# Designing a minibinder for a YkgJ family protein

The target is a YkgJ family cysteine cluster protein from Candidatus Bathyarchaeota archaeon.

Target sequence: MCSVTSLMLSTTLPIARRNELFKCKLCGWKCCSLHPEVFEEDLERIRRVSPFFKPYLSPEGKMLLMGDKGYCPFLEKGRCMIHEHKPVLCKIYPFYPVNKMLLVPFLKLPDDVEVVKHGLEEYVFFFDEECPGVGEGDQVDFDEILRIFLNAKSLRSFP

Starting binder sequence: MPKLSDEELEKRLRYYKKEARRTNGKSKSINLMVELIELKIKSRKTGDEKYQKMAFEKFKKAIMENPAHFELLLQIVMTP

Predicted complex (target, then binder):
């Protein structure tokens, strides 16, 4: 028997399709209004230009790029002051990889979504509908996005 | 994926309401987290499917405003 939750989880989620296009419009604000996770690799890069940077520690034990005013501490006058050293999740914005198996219990994915394999796992890519660059520009290299994301996560503490 | 107990939801709600006050309501991601947890609690208390539907709509926005918490958001919204 399908649950009420399953019936409400139709195909309306913003998941990237095959041949998705993207070009950053340099809007200067949307990605800096987020609180992305900061991995150890990111912390090293940031501290090269901001040696006293201390990330926010969430109750779930994640290091986040969050300032006291509810936006990124490196946003100044509409610009990212650490652009050349931005965290992995800022580099792959507006996309966010998700293991497909996390979604399967709850919904059926459309046939035309982008799927990238990594070993025995398959990933799909959520995107920020408010990013003006999605749907325009160049074909997105989702294989590269996934490699960047997974490499950053694996350096944390896996033996 | 195990569901959060009512006690765990209430603890998270208190925490994120405190964070919303600390940031003077200026963090969209914290505000959405508060709203989403409130909707889930109401869904459990009332059994009214409209609150689950509202939580799902908020979930869509919350994922991309708070991607670091993707698994927590999924745990809150998609479990009973």
């Amino acid at each position: 028997m399908c649950s009420v939750t399953s019936l409400m989880l139709s195909t309306t989620l913003p998941i990237a399709r095959r041949n998705e296009l993207f070009k950053c419009k340099l809007c200067g604000w949307k990605c800096c209004s987020l609180h992305p996770e900061v991995f150890e690799e990111d912390l090293e890069r940031i501290r090269r230009v901001s040696p006293f940077f201390k990330p926010y520690l969430s109750p779930e034990g994640k290091m986040l790029l969050m300032g006291d005013k509810g936006y990124c501490p490196f946003l100044e006058k509409g610009r990212c002051m650490i652009h050349e050293h931005k965290p992995v999740l800022c580099k792959i914005y507006p996309f966010y990889p998700v293991n497909k198996m996390l979604l399967v219990p709850f919904l059926k994915l459309p046939d035309d979504v982008e799927v990238v394999k990594h070993g025995l796992e398959e990933y799909v890519f959520f995107f920020d509908e408010e990013c003006p660059g999605v749907g325009e520009g160049d074909q997105v290299d989702f294989d590269e996005i996934l490699r960047i994301f997974l490499n950053a996560k694996s350096l944390r503490s896996f033996p | 994926m195990p569901k959060l107990s009512d006690e765990e939801l209430e603890k998270r709600l208190r925490y994120y309401k405190k964070e919303a006050r600390r940031t003077n309501g200026k963090s969209k991601s914290i505000n959405l987290m508060v709203e989403l947890i409130e909707l889930k609690i109401k869904s459990r208390k009332t059994g009214d499917e409209k609150y689950q539907k509202m939580a799902f709509e908020k979930f869509k926005k919350a994922i991309m405003e708070n991607p670091a918490h993707f698994e927590l958001l999924l745990q809150i919204v998609m479990t009973p």

All structures and outcomes here are model predictions, untested by experiment.

## Variant 1

Problem: How does the starting binder respond to Lys53Glu/Lys60Arg/Glu71Gln, in helices 3 and 4?

Solution: The set is predicted to be tolerated, without gain, so the start remains the running best. Position 53 has no stable target partner with either charge. Arg60 keeps target Leu13 while trading Pro14 for Thr12. Gln71 settles against target Leu102, but binder Leu74 loses that residue, so the exchanges may roughly cancel.

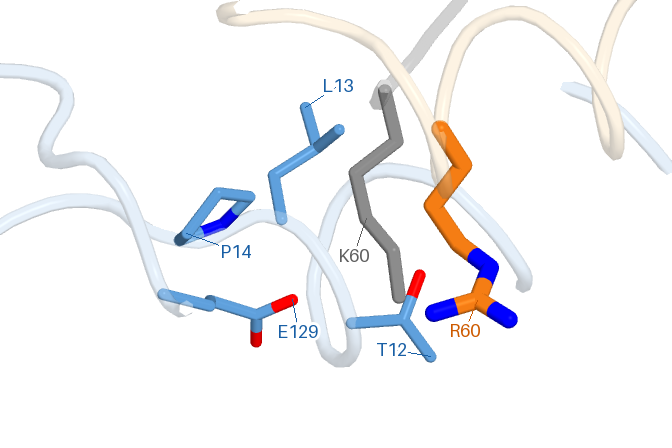
Lys60Arg is shown with the old side chain gray, the new one orange, and target Thr12, Leu13, Pro14 and Glu129 blue. Only one of the repeated predictions is pictured each time, with dashes for its possible hydrogen bonds; some don't hold up in repeat predictions, and the text doesn't count them.

## Variant 2

Problem: What does Tyr16Leu do in the binder's helix 1?

Solution: It is expected to hurt and is dropped. Tyr16 lies against target Pro59 and hydrogen-bonds to Glu60. A leucine side chain cannot form that bond, which may explain the loss, though the variant cannot be placed reliably on the target.

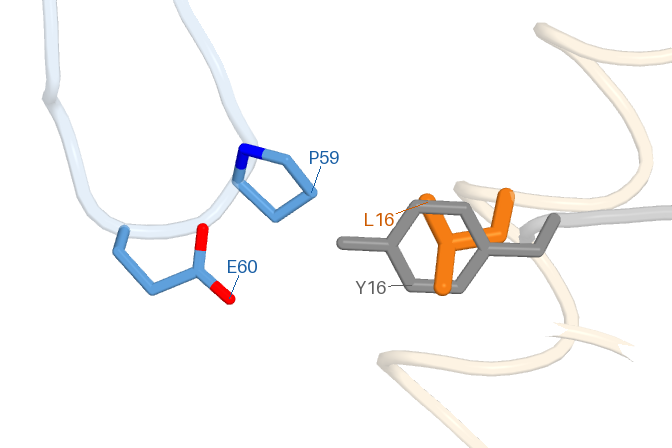
Tyr16Leu is shown with target Pro59 and Glu60.

## Variant 3

Problem: How does the binder fare with Ser27Asp/Met64Tyr/Met78Val, in the loop after helix 1, helix 3 and helix 4 respectively?

Solution: It underperforms in silico, and the start is kept. Ser27 hydrogen-bonds to target His35 and rests on Gly70, whereas aspartate only grazes His35 and Met66. Tyr64 bonds to the backbone of target Phe127 but gives up methionine's contact with Tyr96. Val78 keeps target Phe106 and adds Leu9. The lost loop bond is one possible cause, but no change is isolated.

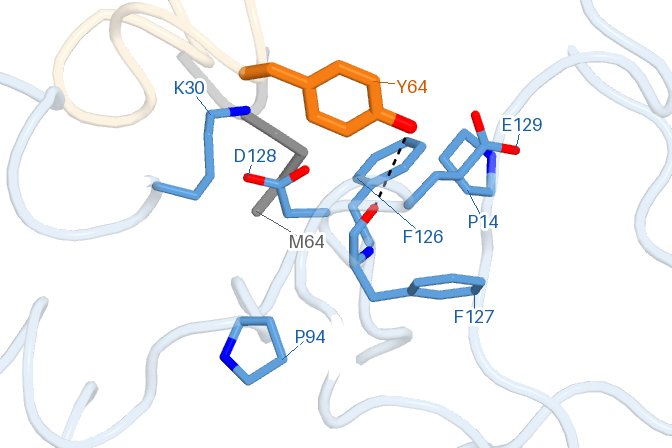
Met64Tyr appears among target residues including Phe126, Phe127, Asp128 and Glu129.

## Variant 4

Problem: What follows from Lys53Arg in the binder's helix 3?

Solution: The variant ties with the running best in silico and is not adopted. Lysine makes no lasting contact, and arginine merely brushes target Val4, suggesting that this position contributes little.

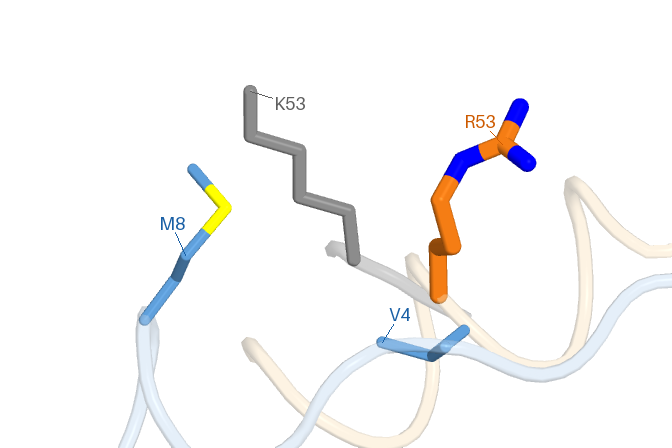
Lys53Arg is drawn with target Val4 and Met8.

## Variant 5

Problem: What happens with Thr23Ile/Ser27Ala/Gln52Glu, in the binder's helix 1, the following loop and helix 3?

Solution: The combination is predicted to be severely damaging and is discarded. Thr23 and Ser27 both meet target Gly70, and Ser27 bonds to target His35, while Gln52 only skims target Thr5 and Met8. Removing two neighboring hydroxyl groups may unsettle the Gly70 patch, but the new arrangement is too uncertain to tell.

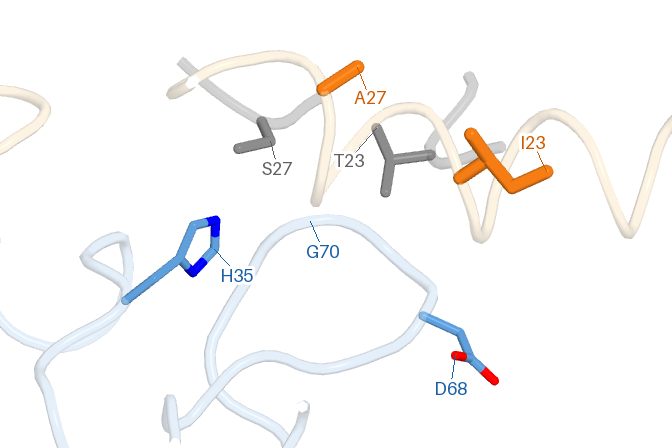
Ser27Ala and Thr23Ile are overlaid on the earlier design's pose, with target His35, Asp68 and Gly70.

## Variant 6

Problem: How does Ser27Val/Pro67Leu/Leu72Gln, spanning the binder's loop and helix 4, compare with the running best?

Solution: These changes are expected to hurt, so none is kept. Each position still touches its target partner: Gly70, Tyr96 and Glu60, respectively. What disappears is hydrogen bonding, from Ser27 to target His35 and from the Pro67 backbone to target Tyr96. Either loss could matter, as could giving up proline's rigidity.

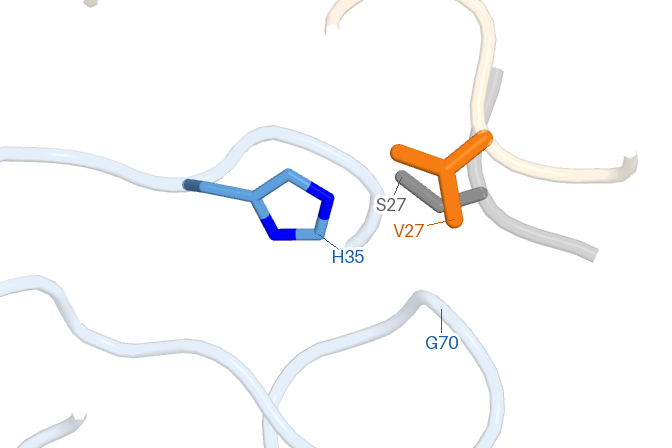
Ser27Val is shown beside target His35 and Gly70.

## Variant 7

Problem: What is the effect of Leu72Phe in the binder's helix 4?

Solution: It is predicted to be tolerated, leaving the running best unchanged. Phenylalanine leans on target Glu60 just as leucine does. Elsewhere, binder His69 gains a hydrogen bond to target Ser58, and binder Phe70 loses target Tyr96. Extra hydrophobic bulk seems to offer little here.

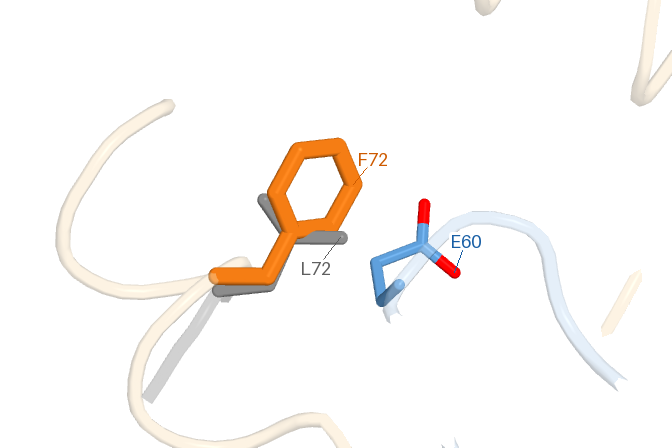
Leu72Phe is drawn with target Glu60.

## Variant 8

Problem: What is the effect of Leu72Asp at the same position?

Solution: It is predicted to be advantageous and becomes the running best. Aspartate still touches target Glu60 and adds a salt bridge to target Lys62, which plausibly outweighs having two negative charges close together.

The whole binder also shifts. In helix 1, Arg12, Tyr15 and Glu19 gain packing against target Pro59, Ser58 and Met66, respectively. The hydrogen bonds from Glu19 to target Tyr56 and from the Pro67 backbone to target Tyr96 are lost. The benefit may therefore owe something to the new seating.

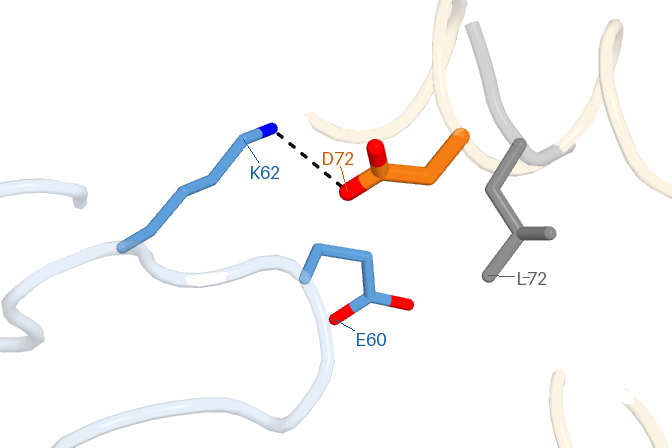
Leu72Asp is drawn with target Glu60 and Lys62.

## Variant 9

Problem: With Asp72 in place, how does the binder take Arg12Met/Pro67Gly/Glu71Gln, in helices 1 and 4?

Solution: It underperforms in silico by a wide margin, and the changes are dropped. In the running best, Arg12 forms a salt bridge with target Glu60, Pro67 sits on target Phe126, and Glu71 hydrogen-bonds to target Tyr96. Removing two charges and loosening the backbone could disturb all these sites, but there is no dependable model of the new complex.

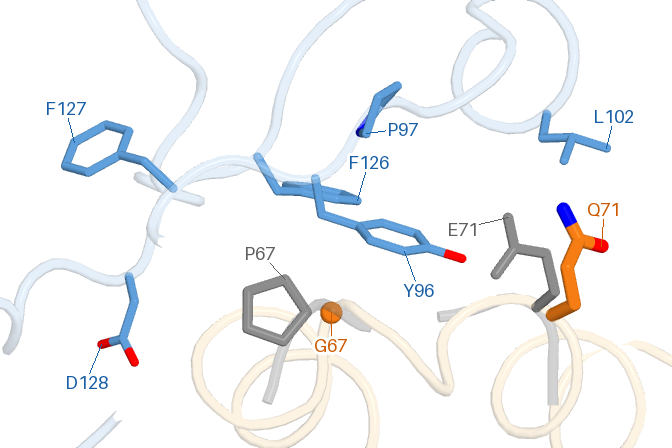
Pro67Gly and Glu71Gln are overlaid on the earlier design's pose, with target residues including Tyr96, Leu102 and Phe126.

## Variant 10

Problem: What does Ser27Asn do in the binder's loop?

Solution: It is expected to make little difference and is not carried forward. Since the shift, Ser27 only grazes target His35. The longer asparagine hydrogen-bonds to both His35 and the backbone of target Ser33. These bonds bring no clear gain, perhaps because they replace similar bonds to water.

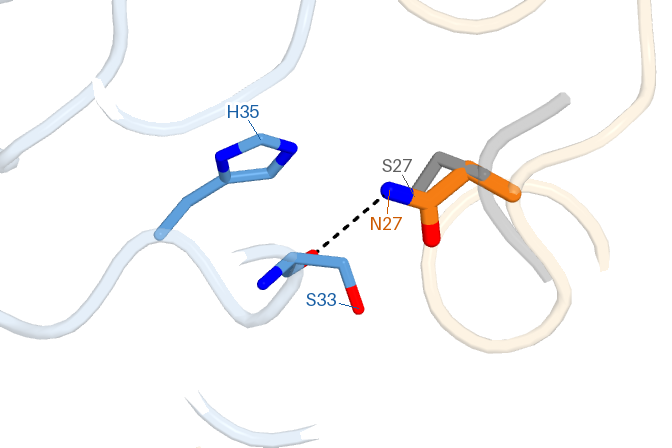
Ser27Asn appears with target Ser33 and His35.

## Variant 11

Problem: How does Asp72Ala, in helix 4, affect the binder?

Solution: The change is expected to hurt badly, so Asp72 stays. Alanine cannot pair with target Lys62 and scarcely reaches Glu60. Binder Glu65 also loses its salt bridge and backbone hydrogen bond to target Lys30, and new contacts with target Leu7 and Met8 do not compensate. Alanine probably suffers from offering neither aspartate's charge nor the packing of leucine or phenylalanine.

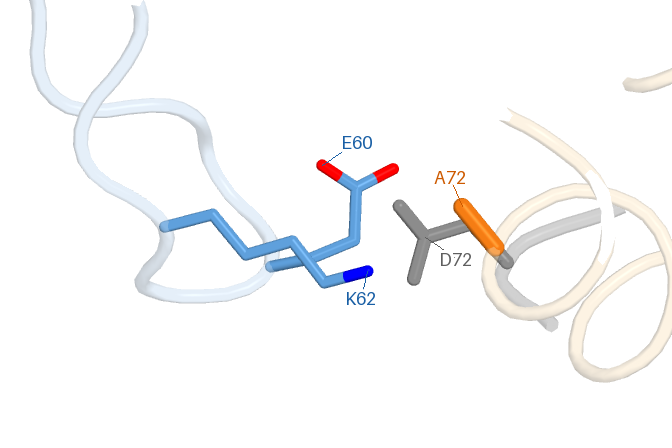
Asp72Ala is shown with target Glu60 and Lys62.

## Variant 12

Problem: What comes of Phe70Leu, also in the binder's helix 4?

Solution: It is predicted to be highly damaging and is rejected. The aromatic ring covers a hydrophobic patch of target Val98, Leu102, Leu103 and Phe126. Leucine reaches only Val98 and Phe126, and binder Glu71 loses its hold on target Tyr96. The patch appears to need a broad side chain as well as a nonpolar one.

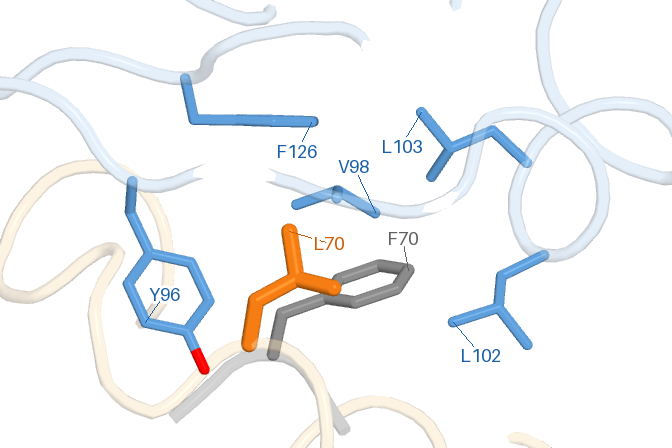
Phe70Leu appears among target Tyr96, Val98, Leu102, Leu103 and Phe126.

## Variant 13

Problem: What comes of Met64Arg in the binder's helix 3?

Solution: The variant outperforms the running best in silico and replaces it. Arginine keeps methionine's contacts with target Leu13 and Pro14, and adds a hydrogen bond to the Thr12 backbone and a salt bridge to Glu129. Its long stem and charged tip seem well matched to a nonpolar surface with polar neighbors. Binder Ile63 and Pro67 also gain contact with target Leu13 and Asp128, respectively.

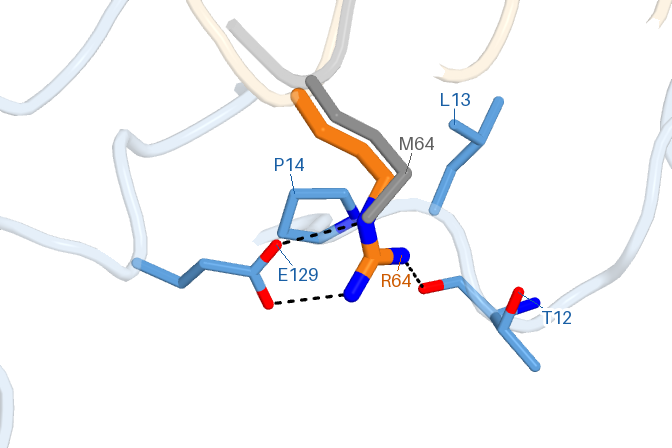
Met64Arg is shown with target Thr12, Leu13, Pro14 and Glu129.

## Variant 14

Problem: Now carrying Arg64 and Asp72, how does the binder respond to Ser27Ala/Gln52Asn/Phe59Leu, in the loop and helix 3?

Solution: The set is expected to hurt greatly and is left behind. Position 27 touches the target only lightly before and after, position 52 has no stable partner, and Leu59 just brushes target Phe106. These local contacts do not explain so large a loss. Other contacts rearrange, with binder Tyr15 moving from target Ser58 to Tyr56, so the effect may be indirect.

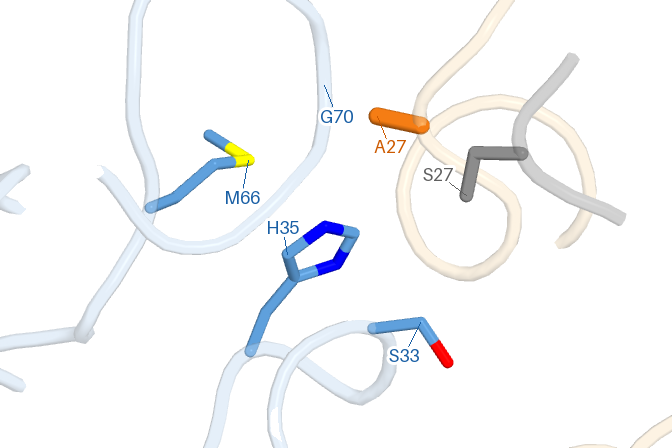
Ser27Ala is drawn with target Ser33, His35, Met66 and Gly70.

## Variant 15

Problem: Where does Lys11Leu/Glu19Asn/Arg64Thr, in helices 1 and 3, leave the binder?

Solution: It underperforms in silico, and the running best stands. Leu11 sits closer against target Pro59, and Asn19 keeps target Met66. The short Thr64, however, loses arginine's bonds to target Thr12 and Glu129 and hardly reaches Leu13 and Pro14. That makes it the likeliest cause, although it is not tested alone.

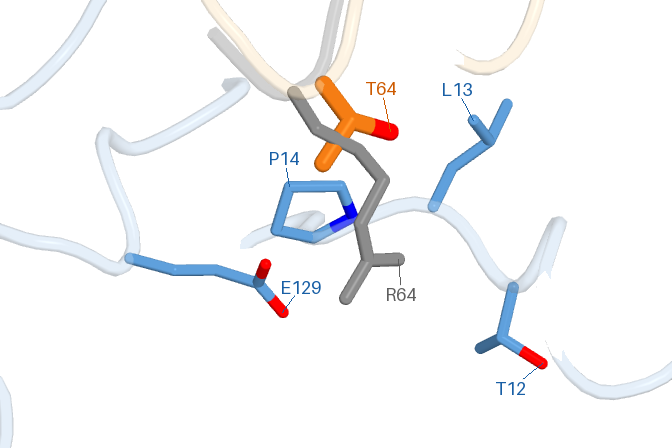
Arg64Thr is shown with target Thr12, Leu13, Pro14 and Glu129.

## Variant 16

Problem: What happens with Tyr15Trp/Ser27Asn/His69Gln, in the binder's helix 1, loop and helix 4?

Solution: Together they are expected to help, and all three are kept. Trp15 retains tyrosine's contacts with target Ser58 and Pro59, and its larger ring extends to Met66. Asn27 again hydrogen-bonds to target His35 and the Ser33 backbone, while Gln69 gives up a faint contact with target Leu34. Ser27Asn alone is neutral in variant 10, which points toward tryptophan, but the gain can be credited only to the set.

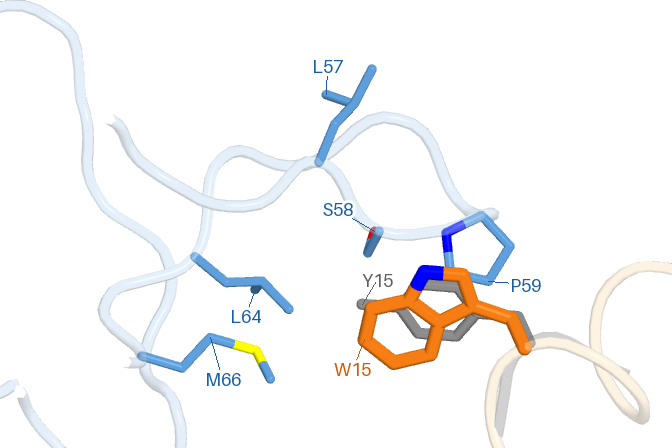
Tyr15Trp appears with target Leu57, Ser58, Pro59, Leu64 and Met66.

## The resulting design

Variant 16 is the best overall. It carries Tyr15Trp/Ser27Asn/Met64Arg/His69Gln/Leu72Asp, far outperforms the start in silico, and has a confidently predicted interface.

Final binder sequence: MPKLSDEELEKRLRWYKKEARRTNGKNKSINLMVELIELKIKSRKTGDEKYQKMAFEKFKKAIRENPAQFEDLLQIVMTP

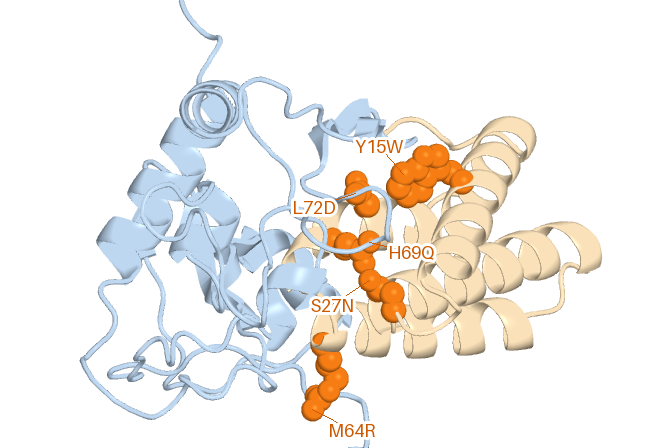
The final complex shows the target in pale blue and the binder in pale orange, with side chains that differ from the start as orange spheres.

## What this target wants from a binder

The predictions favor hydrophobic packing combined with well-placed charges. Single changes give the clearest support to a broad aromatic ring at binder position 70, over target Val98, Leu102, Leu103 and Phe126; aspartate at 72, paired with target Lys62; arginine at 64, reaching across target Leu13 and Pro14 to Glu129; and tyrosine at 16, against target Pro59 and Glu60.

With less certainty, combined changes favor a large aromatic at binder position 15 and a neutral hydrogen-bonding residue, serine or asparagine, at 27. They also favor keeping Arg12, Pro67 and Glu71 as a group. In the model, binder Glu65 pairs with target Lys30, and binder Phe56, Leu74 and Met78 gather around target Phe106, though none is tested alone.

The predictions argue against leucine at binder positions 16 or 70 and alanine at 72. More tentatively, they disfavor a short side chain at 64 and aspartate, alanine or valine at 27.